Sequence variants of a minibinder against a gamma-butyrobetaine hydroxylase-like protein

The target is the gamma-butyrobetaine hydroxylase-like N-terminal domain-containing protein.

Target sequence: MLRCENIASIGDEVALAWSDGLETYVKYEDLRRACPCAKCQGEPDVTGKIISLGDVEYNENSFKLVRWENIGGYAFQFWWADGHSTGIYSYEYLRKLER

Starting binder sequence: PPDWRELADEVLRRATNASSMAKLMNELGEELVAAGDEEGLSLFVDEVVRRGVRSMSPNEQRFFRRISERMRRIYLREIRERKRRQ

Structure prediction before any mutation:
Amino acid sequence: MLRCENIASIGDEVALAWSDGLETYVKYEDLRRACPCAKCQGEPDVTGKIISLGDVEYNENSFKLVRWENIGGYAFQFWWADGHSTGIYSYEYLRKLER
Amino acid sequence: PPDWRELADEVLRRATNASSMAKLMNELGEELVAAGDEEGLSLFVDEVVRRGVRSMSPNEQRFFRRISERMRRIYLREIRERKRRQ
């Protein structure tokens, strides 16, 4: 099972160290735009079409990370300065965001 | 003008683990960025890493060294960009 051994903020990036020795670095903007919550990703209609994607309004505070919280040893929740915090990013999801 | 030695001392005094140390480096290092002090920023990072890793496990040391070097590069680039816009 993938574990996160360390997380830190550096400049405008989040750094995560994983139990398999790999590390992930994600810019705040990339992390915020990838938020997996229903509002940010949209919900499919009966035809499978996403009906909310692209409706999210961002401002400068949307990309300022305030804090995070580990969720049950499998995910992180991130709080943004614009008040958004509804995304739960699994460790596997975060691993795929690497830049 | 900020004193990089005093800033490093403050990070090391207030930090309780590798994550809080990185957060404090980030916050206090910004004072050196605002002052445009490239040499002071590099000395600050070096001093925090040198003293901070003494209490860390080998895995924490490797992680902390890597994120500290990345922070140095990000902040040095920011200082240089601000100087170009003068």

All structures and effects on binding described here are computational predictions, not measurements.

The Asn59→Phe/Glu60→His mutant is predicted to bind worse than the starting design. The original residues, both in binder helix 4, only graze the target, at Glu5 and Asn6 respectively. With rings replacing these polar side chains, the binder cannot be placed reliably, so no new contacts are available to explain the loss, and neither edit can be singled out.

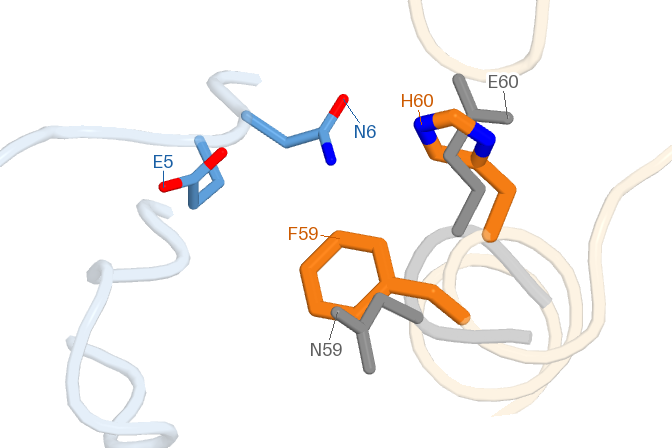
Asn59→Phe/Glu60→His beside target Glu5 and Asn6, with old side chains in gray, new ones in orange and target residues in blue. In every panel, a dashed line is a polar contact in that particular model; a bond that most other predictions lack is treated as absent in the text.

Asn26→Thr, in binder helix 2, is expected to give a far stronger binder than the start. Asn26 rests against target Ile10 and hydrogen-bonds to the backbone of Gly11, in a target loop. Threonine keeps the bond and settles against Gly11 itself, suggesting that a compact side chain with a hydroxyl fits closely here, where glycine leaves the backbone accessible. Elsewhere, binder Asn59 gains a hydrogen bond to target Asn6, while binder Ser19 loses its bond to the target Ile7 backbone and binder Arg70 leaves target Ile10. This mutant becomes the best design so far, and Thr26 is carried forward.

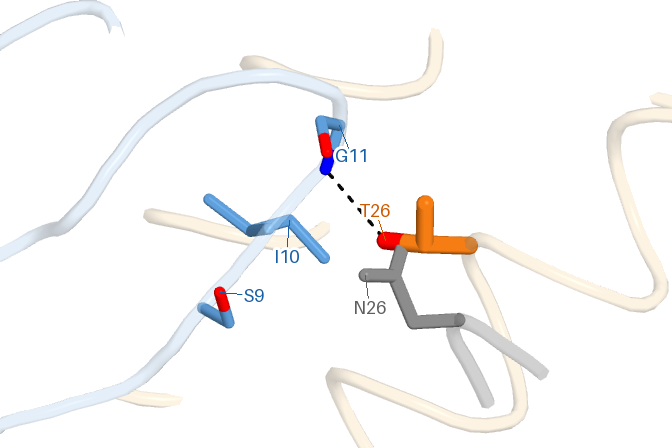
Asn26→Thr beside target Ser9, Ile10 and Gly11.

With Ile67→Phe in helix 4, the binder is predicted to bind far worse than the best design so far. Isoleucine lies against target Ile10 and Tyr25, whereas phenylalanine gives up Tyr25 and spreads over Ala8, Ser9, Ile10 and Ala15. Binder Ser19 gains hydrogen bonds, but Thr26 loses its hold on target Gly11. The larger ring may shift the binder away from that loop.

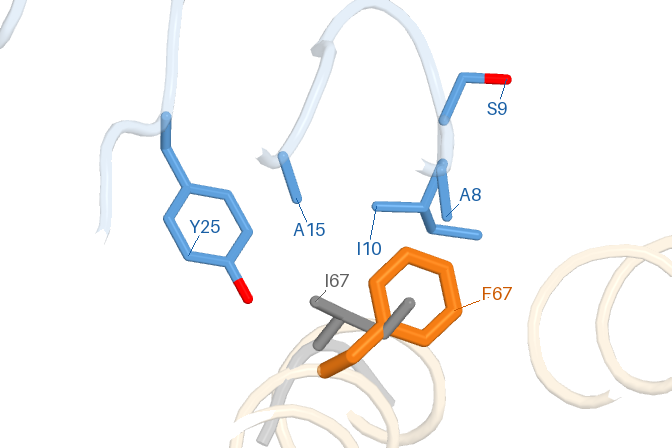
Ile67→Phe among target Ala8, Ser9, Ile10, Ala15 and Tyr25.

The paired edits Arg66→Tyr/Arg70→Tyr are predicted to be very harmful. These helix 4 arginines form salt bridges with target Glu23 and Glu13 respectively, and Arg70 also leans on target Tyr25. No dependable binding arrangement emerges for the mutant. Removing positive charge opposite the glutamates is a plausible cause, although the share of each edit is unknown.

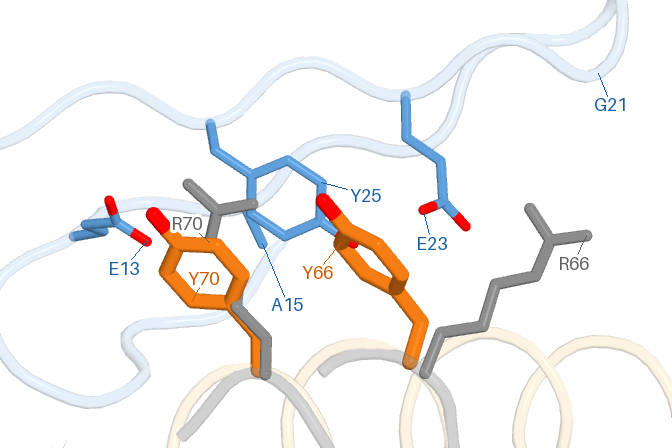
Arg66→Tyr/Arg70→Tyr, with the mutant laid onto the earlier design's pose, near target Glu13, Glu23 and Tyr25.

The Arg70→Lys mutant is expected to be a much weaker binder. Like arginine, lysine forms a salt bridge with target Glu13 and touches Tyr25, so the local contacts do not explain the size of the loss. Farther off, binder Asn59 loses its hydrogen bonds to target Glu5 and Asn6. Positive charge alone appears insufficient at position 70, where arginine's reach or flat guanidinium group may matter.

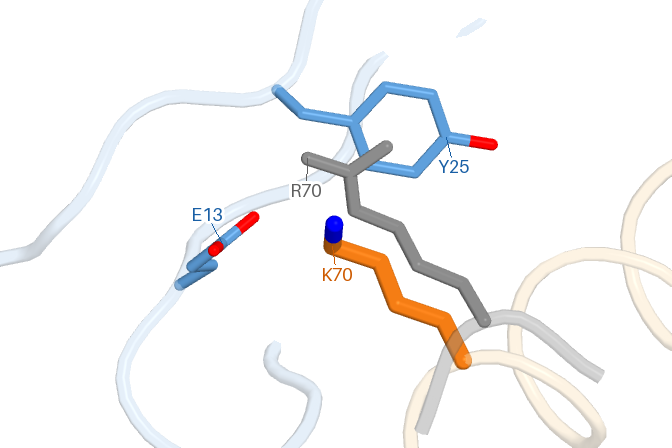
Arg70→Lys beside target Glu13 and Tyr25.

Ala22→His, in helix 2, is predicted to be strongly harmful. The alanine makes only light contact with the target strand at Ala8, Ser9 and Ile10. Histidine presses against Ala8 and hydrogen-bonds to the Ser9 backbone, but binder Thr26, a helical turn away, loses both its bond to target Gly11 and its packing there. The added bulk probably props helix 2 away from the loop.

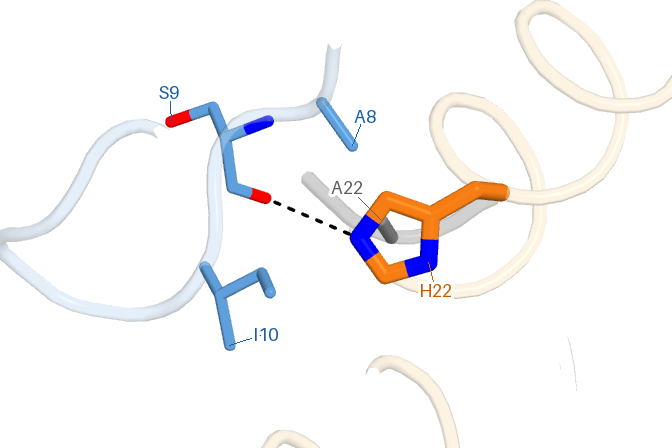
Ala22→His opposite target Ala8, Ser9 and Ile10.

The Ala22→Ile mutant is predicted to bind far worse than the best design so far. Isoleucine makes firmer contact with target Ala8 than alanine does, and binder Thr26 again parts from target Gly11. Because a branched hydrocarbon has the same effect as a polar ring, size seems a likelier cause than polarity.

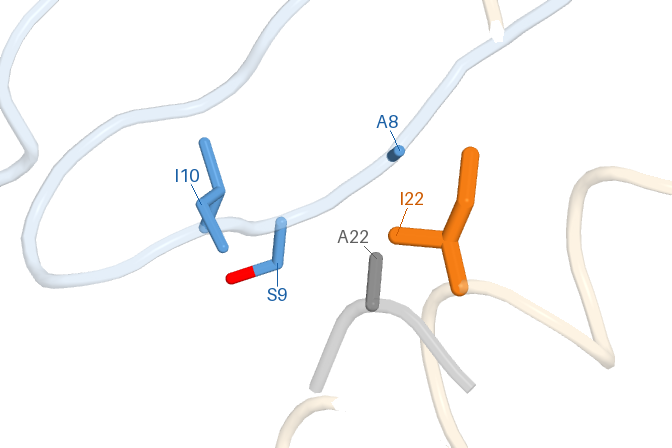
Ala22→Ile opposite target Ala8, Ser9 and Ile10.

Tyr75→Phe, in helix 4, is predicted to be harmless, leaving binding about the same. Tyrosine sits against target Gly11, while phenylalanine only brushes it. Neither the hydroxyl nor the closer contact appears to contribute much. The edit is not carried forward.

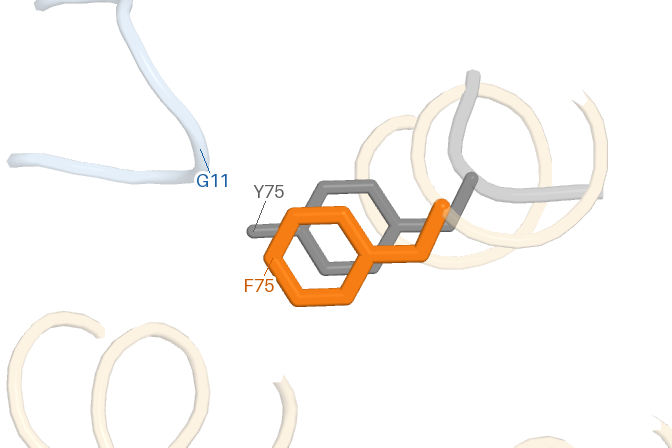
Tyr75→Phe near target Gly11.

The Ala18→Leu mutant is expected to be a stronger binder. In helix 2, Ala18 has no consistent contact with the target, and the longer leucine just reaches target Asn6 and Ala8. It may cover a little more of the strand, but such faint contacts do not fully explain the gain. Binder Asn59 loses its hydrogen bond to target Asn6, which suggests that this bond is dispensable. Leu18 joins Thr26 in the best design so far.

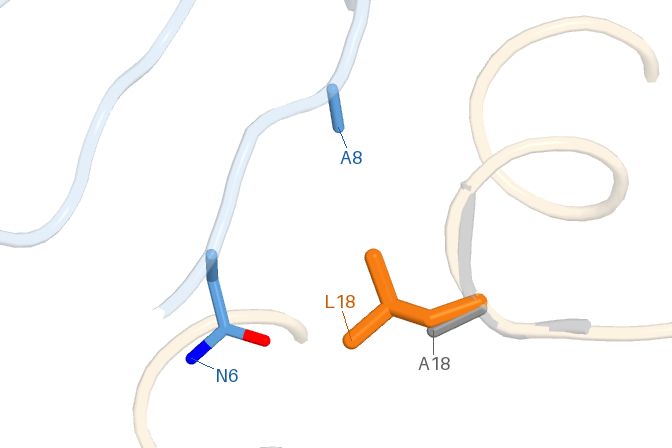
Ala18→Leu near target Asn6 and Ala8.

With Arg66→Lys, the binder is predicted to bind about as well as the best design so far. Lysine reproduces both arginine's salt bridge and its close contact with target Glu23. Unlike position 70, this helix 4 site seems to accept either long, positively charged side chain. Arg66 is retained.

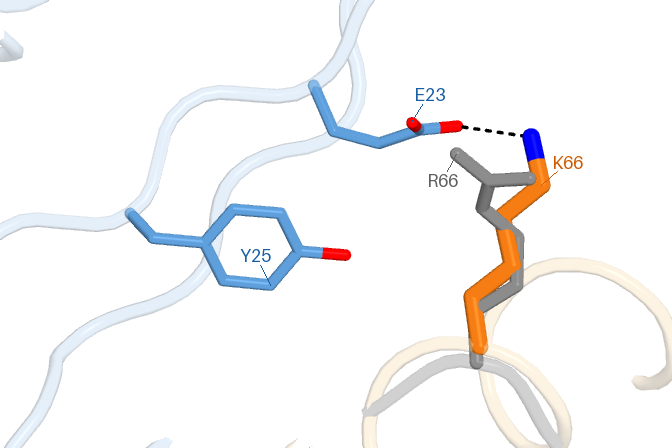
Arg66→Lys beside target Glu23 and Tyr25.

Arg66→Tyr/Met71→Ile, both in helix 4, is expected to yield a far weaker binder. Tyr66 lies against target Glu23 and Tyr25 but cannot form arginine's salt bridge, while Ile71 meets target Ile10 as methionine does. Binder Phe63 also loses contact with target Ile7. The missing charge would fit the tolerance for lysine at position 66, but isoleucine's branching near the backbone could also contribute, and the edits are not tested separately.

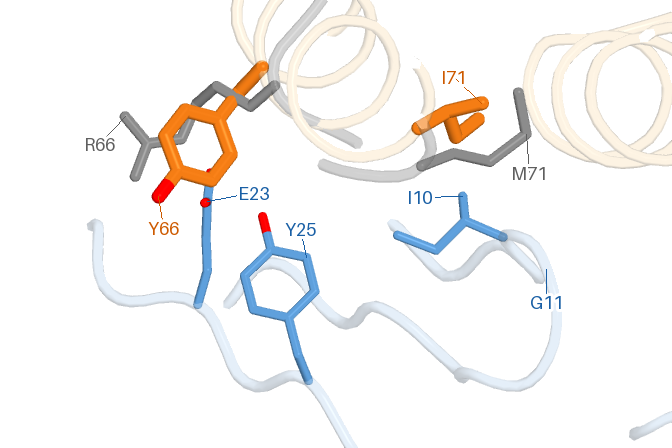
Arg66→Tyr/Met71→Ile with target Ile10, Gly11, Glu23 and Tyr25.

Ala22→Gln is predicted to be very harmful. In place of alanine's light touch, glutamine contacts target Ala8 and hydrogen-bonds to the Ser9 backbone, as histidine does. Once more, binder Thr26 is separated from target Gly11. Even a flexible side chain seems too large for this space, and its new hydrogen bond does not compensate.

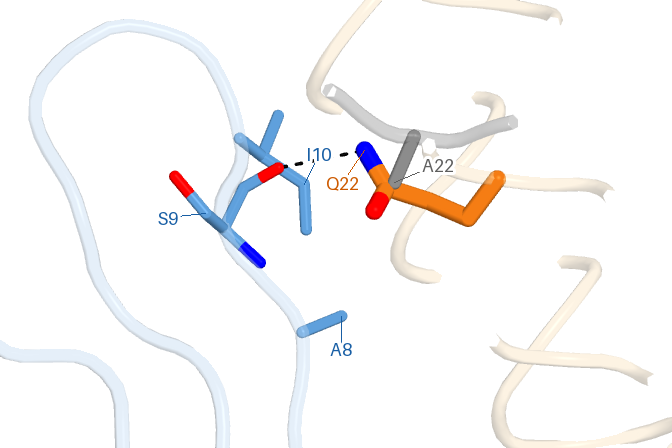
Ala22→Gln opposite target Ala8, Ser9 and Ile10.

The Phe63→Thr mutant is predicted to bind much worse. From helix 4, the phenylalanine covers target Asn6, Ile7, Ala8, Ala15 and Ala17, and of these threonine reaches only Ala17. The small target alanines probably leave a shallow nonpolar surface that suits a broad ring and that a short side chain cannot cover. New contacts by binder Leu18, Ser19 and Ile67 do not make up the difference.

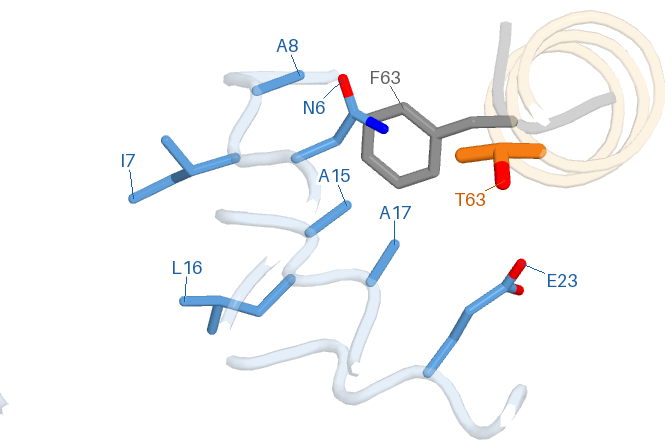
Phe63→Thr with target Asn6, Ile7, Ala8, Ala15 and Ala17.

Phe63→Glu is expected to make the binder far weaker. The mutant has no trustworthy placement on the target, so the glutamate's contacts are unknown. It presumably forfeits the ring's broad coverage, as threonine does, and would also bring a negative charge onto a largely nonpolar patch near target Glu23.

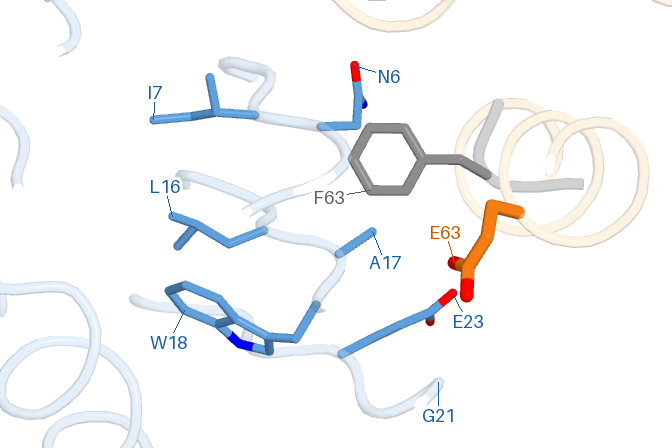
Phe63→Glu with target Asn6, Ile7, Ala17 and Glu23.

The Met71→Leu/Ile74→Met mutant is predicted to bind better. Both sites lie in helix 4. Leu71 preserves the contact with target Ile10, and Met74 lies against target Glu13, which Ile74 only skims. Methionine's longer reach may help, as may leucine's ability to make a similar hydrophobic contact with less flexibility, but neither edit can be credited alone. Both join Leu18 and Thr26 in the best design so far.

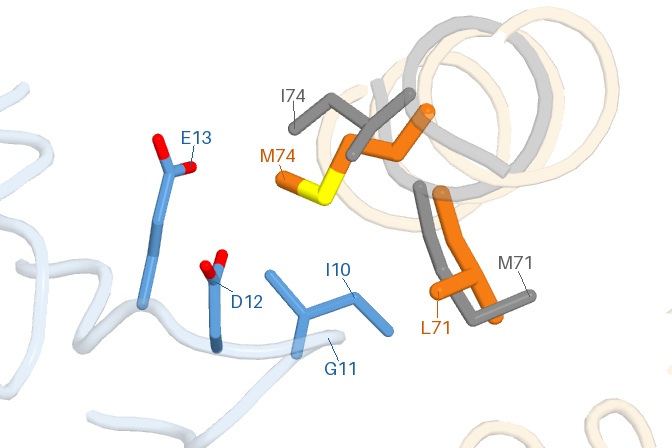
Met71→Leu/Ile74→Met beside target Ile10, Gly11, Asp12 and Glu13.

Together, Arg70→Ile/Met74→Ile are predicted to be harmful. Ile70 still touches target Tyr25 but loses arginine's salt bridge and packing with Glu13, and Ile74 lacks methionine's contact with the same glutamate. Binder Phe63 and Ile67 also lose touch with target Ile7 and Tyr25 respectively. Withdrawal from Glu13 is a reasonable explanation, and either edit could contribute.

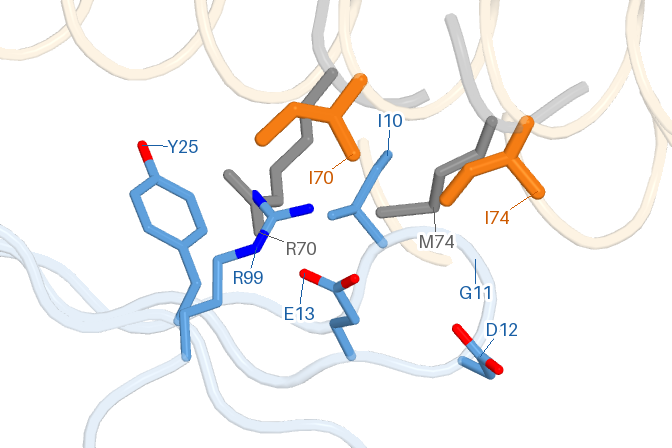
Arg70→Ile/Met74→Ile near target Ile10, Glu13 and Tyr25.

The Ala22→Tyr/Thr26→Ile mutant is expected to be a much weaker binder. Tyr22 meets target Ala8 and hydrogen-bonds to the Ser9 backbone. Ile26, lacking threonine's hydroxyl, loses the bond to target Gly11 and only grazes Ser9. The disturbance extends to helix 4, where binder Ile67 and Leu71 leave target Tyr25 and Ile10 respectively. Other large residues at position 22 dislodge Thr26 on their own, so the cost of Ile26 itself is uncertain.

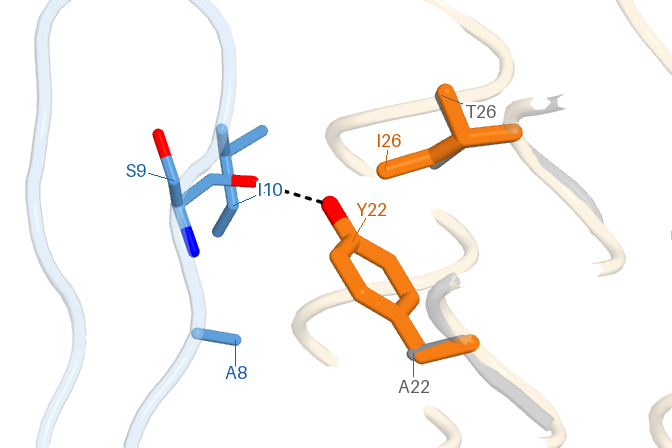
Ala22→Tyr/Thr26→Ile, with the old binder laid onto the new pose, beside target Ala8, Ser9 and Ile10.

Leu76→Lys is predicted to be harmless, with no clear benefit. Neither side chain makes lasting contact with the target from this helix 4 position, which probably explains why a charge is tolerated. Binder Asn59 regains its hydrogen bond to target Asn6 without an evident effect. The edit is not kept.

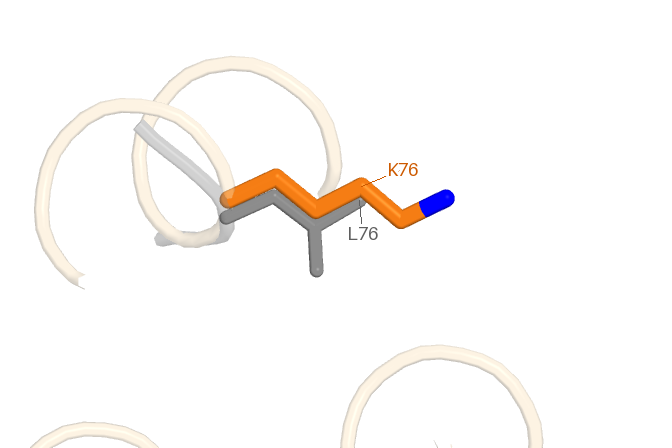
Leu76→Lys, with no target residue close enough to be drawn.

The best design overall carries Ala18→Leu/Asn26→Thr/Met71→Leu/Ile74→Met. It is predicted to bind far better than the start, and its interface is modelled with confidence.

Final binder sequence: PPDWRELADEVLRRATNLSSMAKLMTELGEELVAAGDEEGLSLFVDEVVRRGVRSMSPNEQRFFRRISERLRRMYLREIRERKRRQ

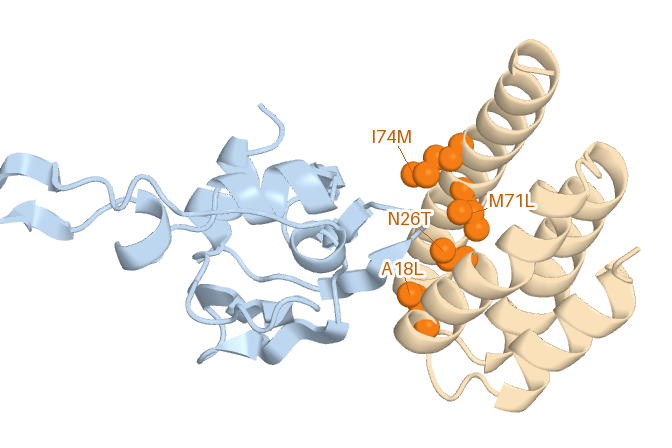
The final complex, with the target in pale blue, the binder in pale orange and side chains that differ from the start as orange spheres.

Against this target, the predictions favor a binder that covers the strands with well-fitted hydrophobic side chains from helix 4. Binder Phe63 supplies a broad ring over the patch around target Ala8, Ala15 and Ala17, and binder Ile67 a smaller aliphatic group against target Ile10 and Tyr25. Binder Leu71 and Met74, favored as a pair, meet target Ile10 and Glu13. Positive charges complement the target's glutamates, with arginine or lysine at binder position 66 for Glu23, and arginine in particular at position 70 for Glu13.

In helix 2, the predictions favor threonine at position 26 to hydrogen-bond with the target Gly11 backbone, a small alanine at position 22 that appears to allow this close approach, and leucine over alanine at position 18. Binder positions 75 and 76 tolerate the edits tried. The predictions argue against enlarging position 22, placing phenylalanine at 67, making position 63 small or acidic, and combinations that remove the charge at 66 or 70 or put rings at 59 and 60. Added contacts are not expected to help when they come at the expense of the hold on the target's Gly11 loop.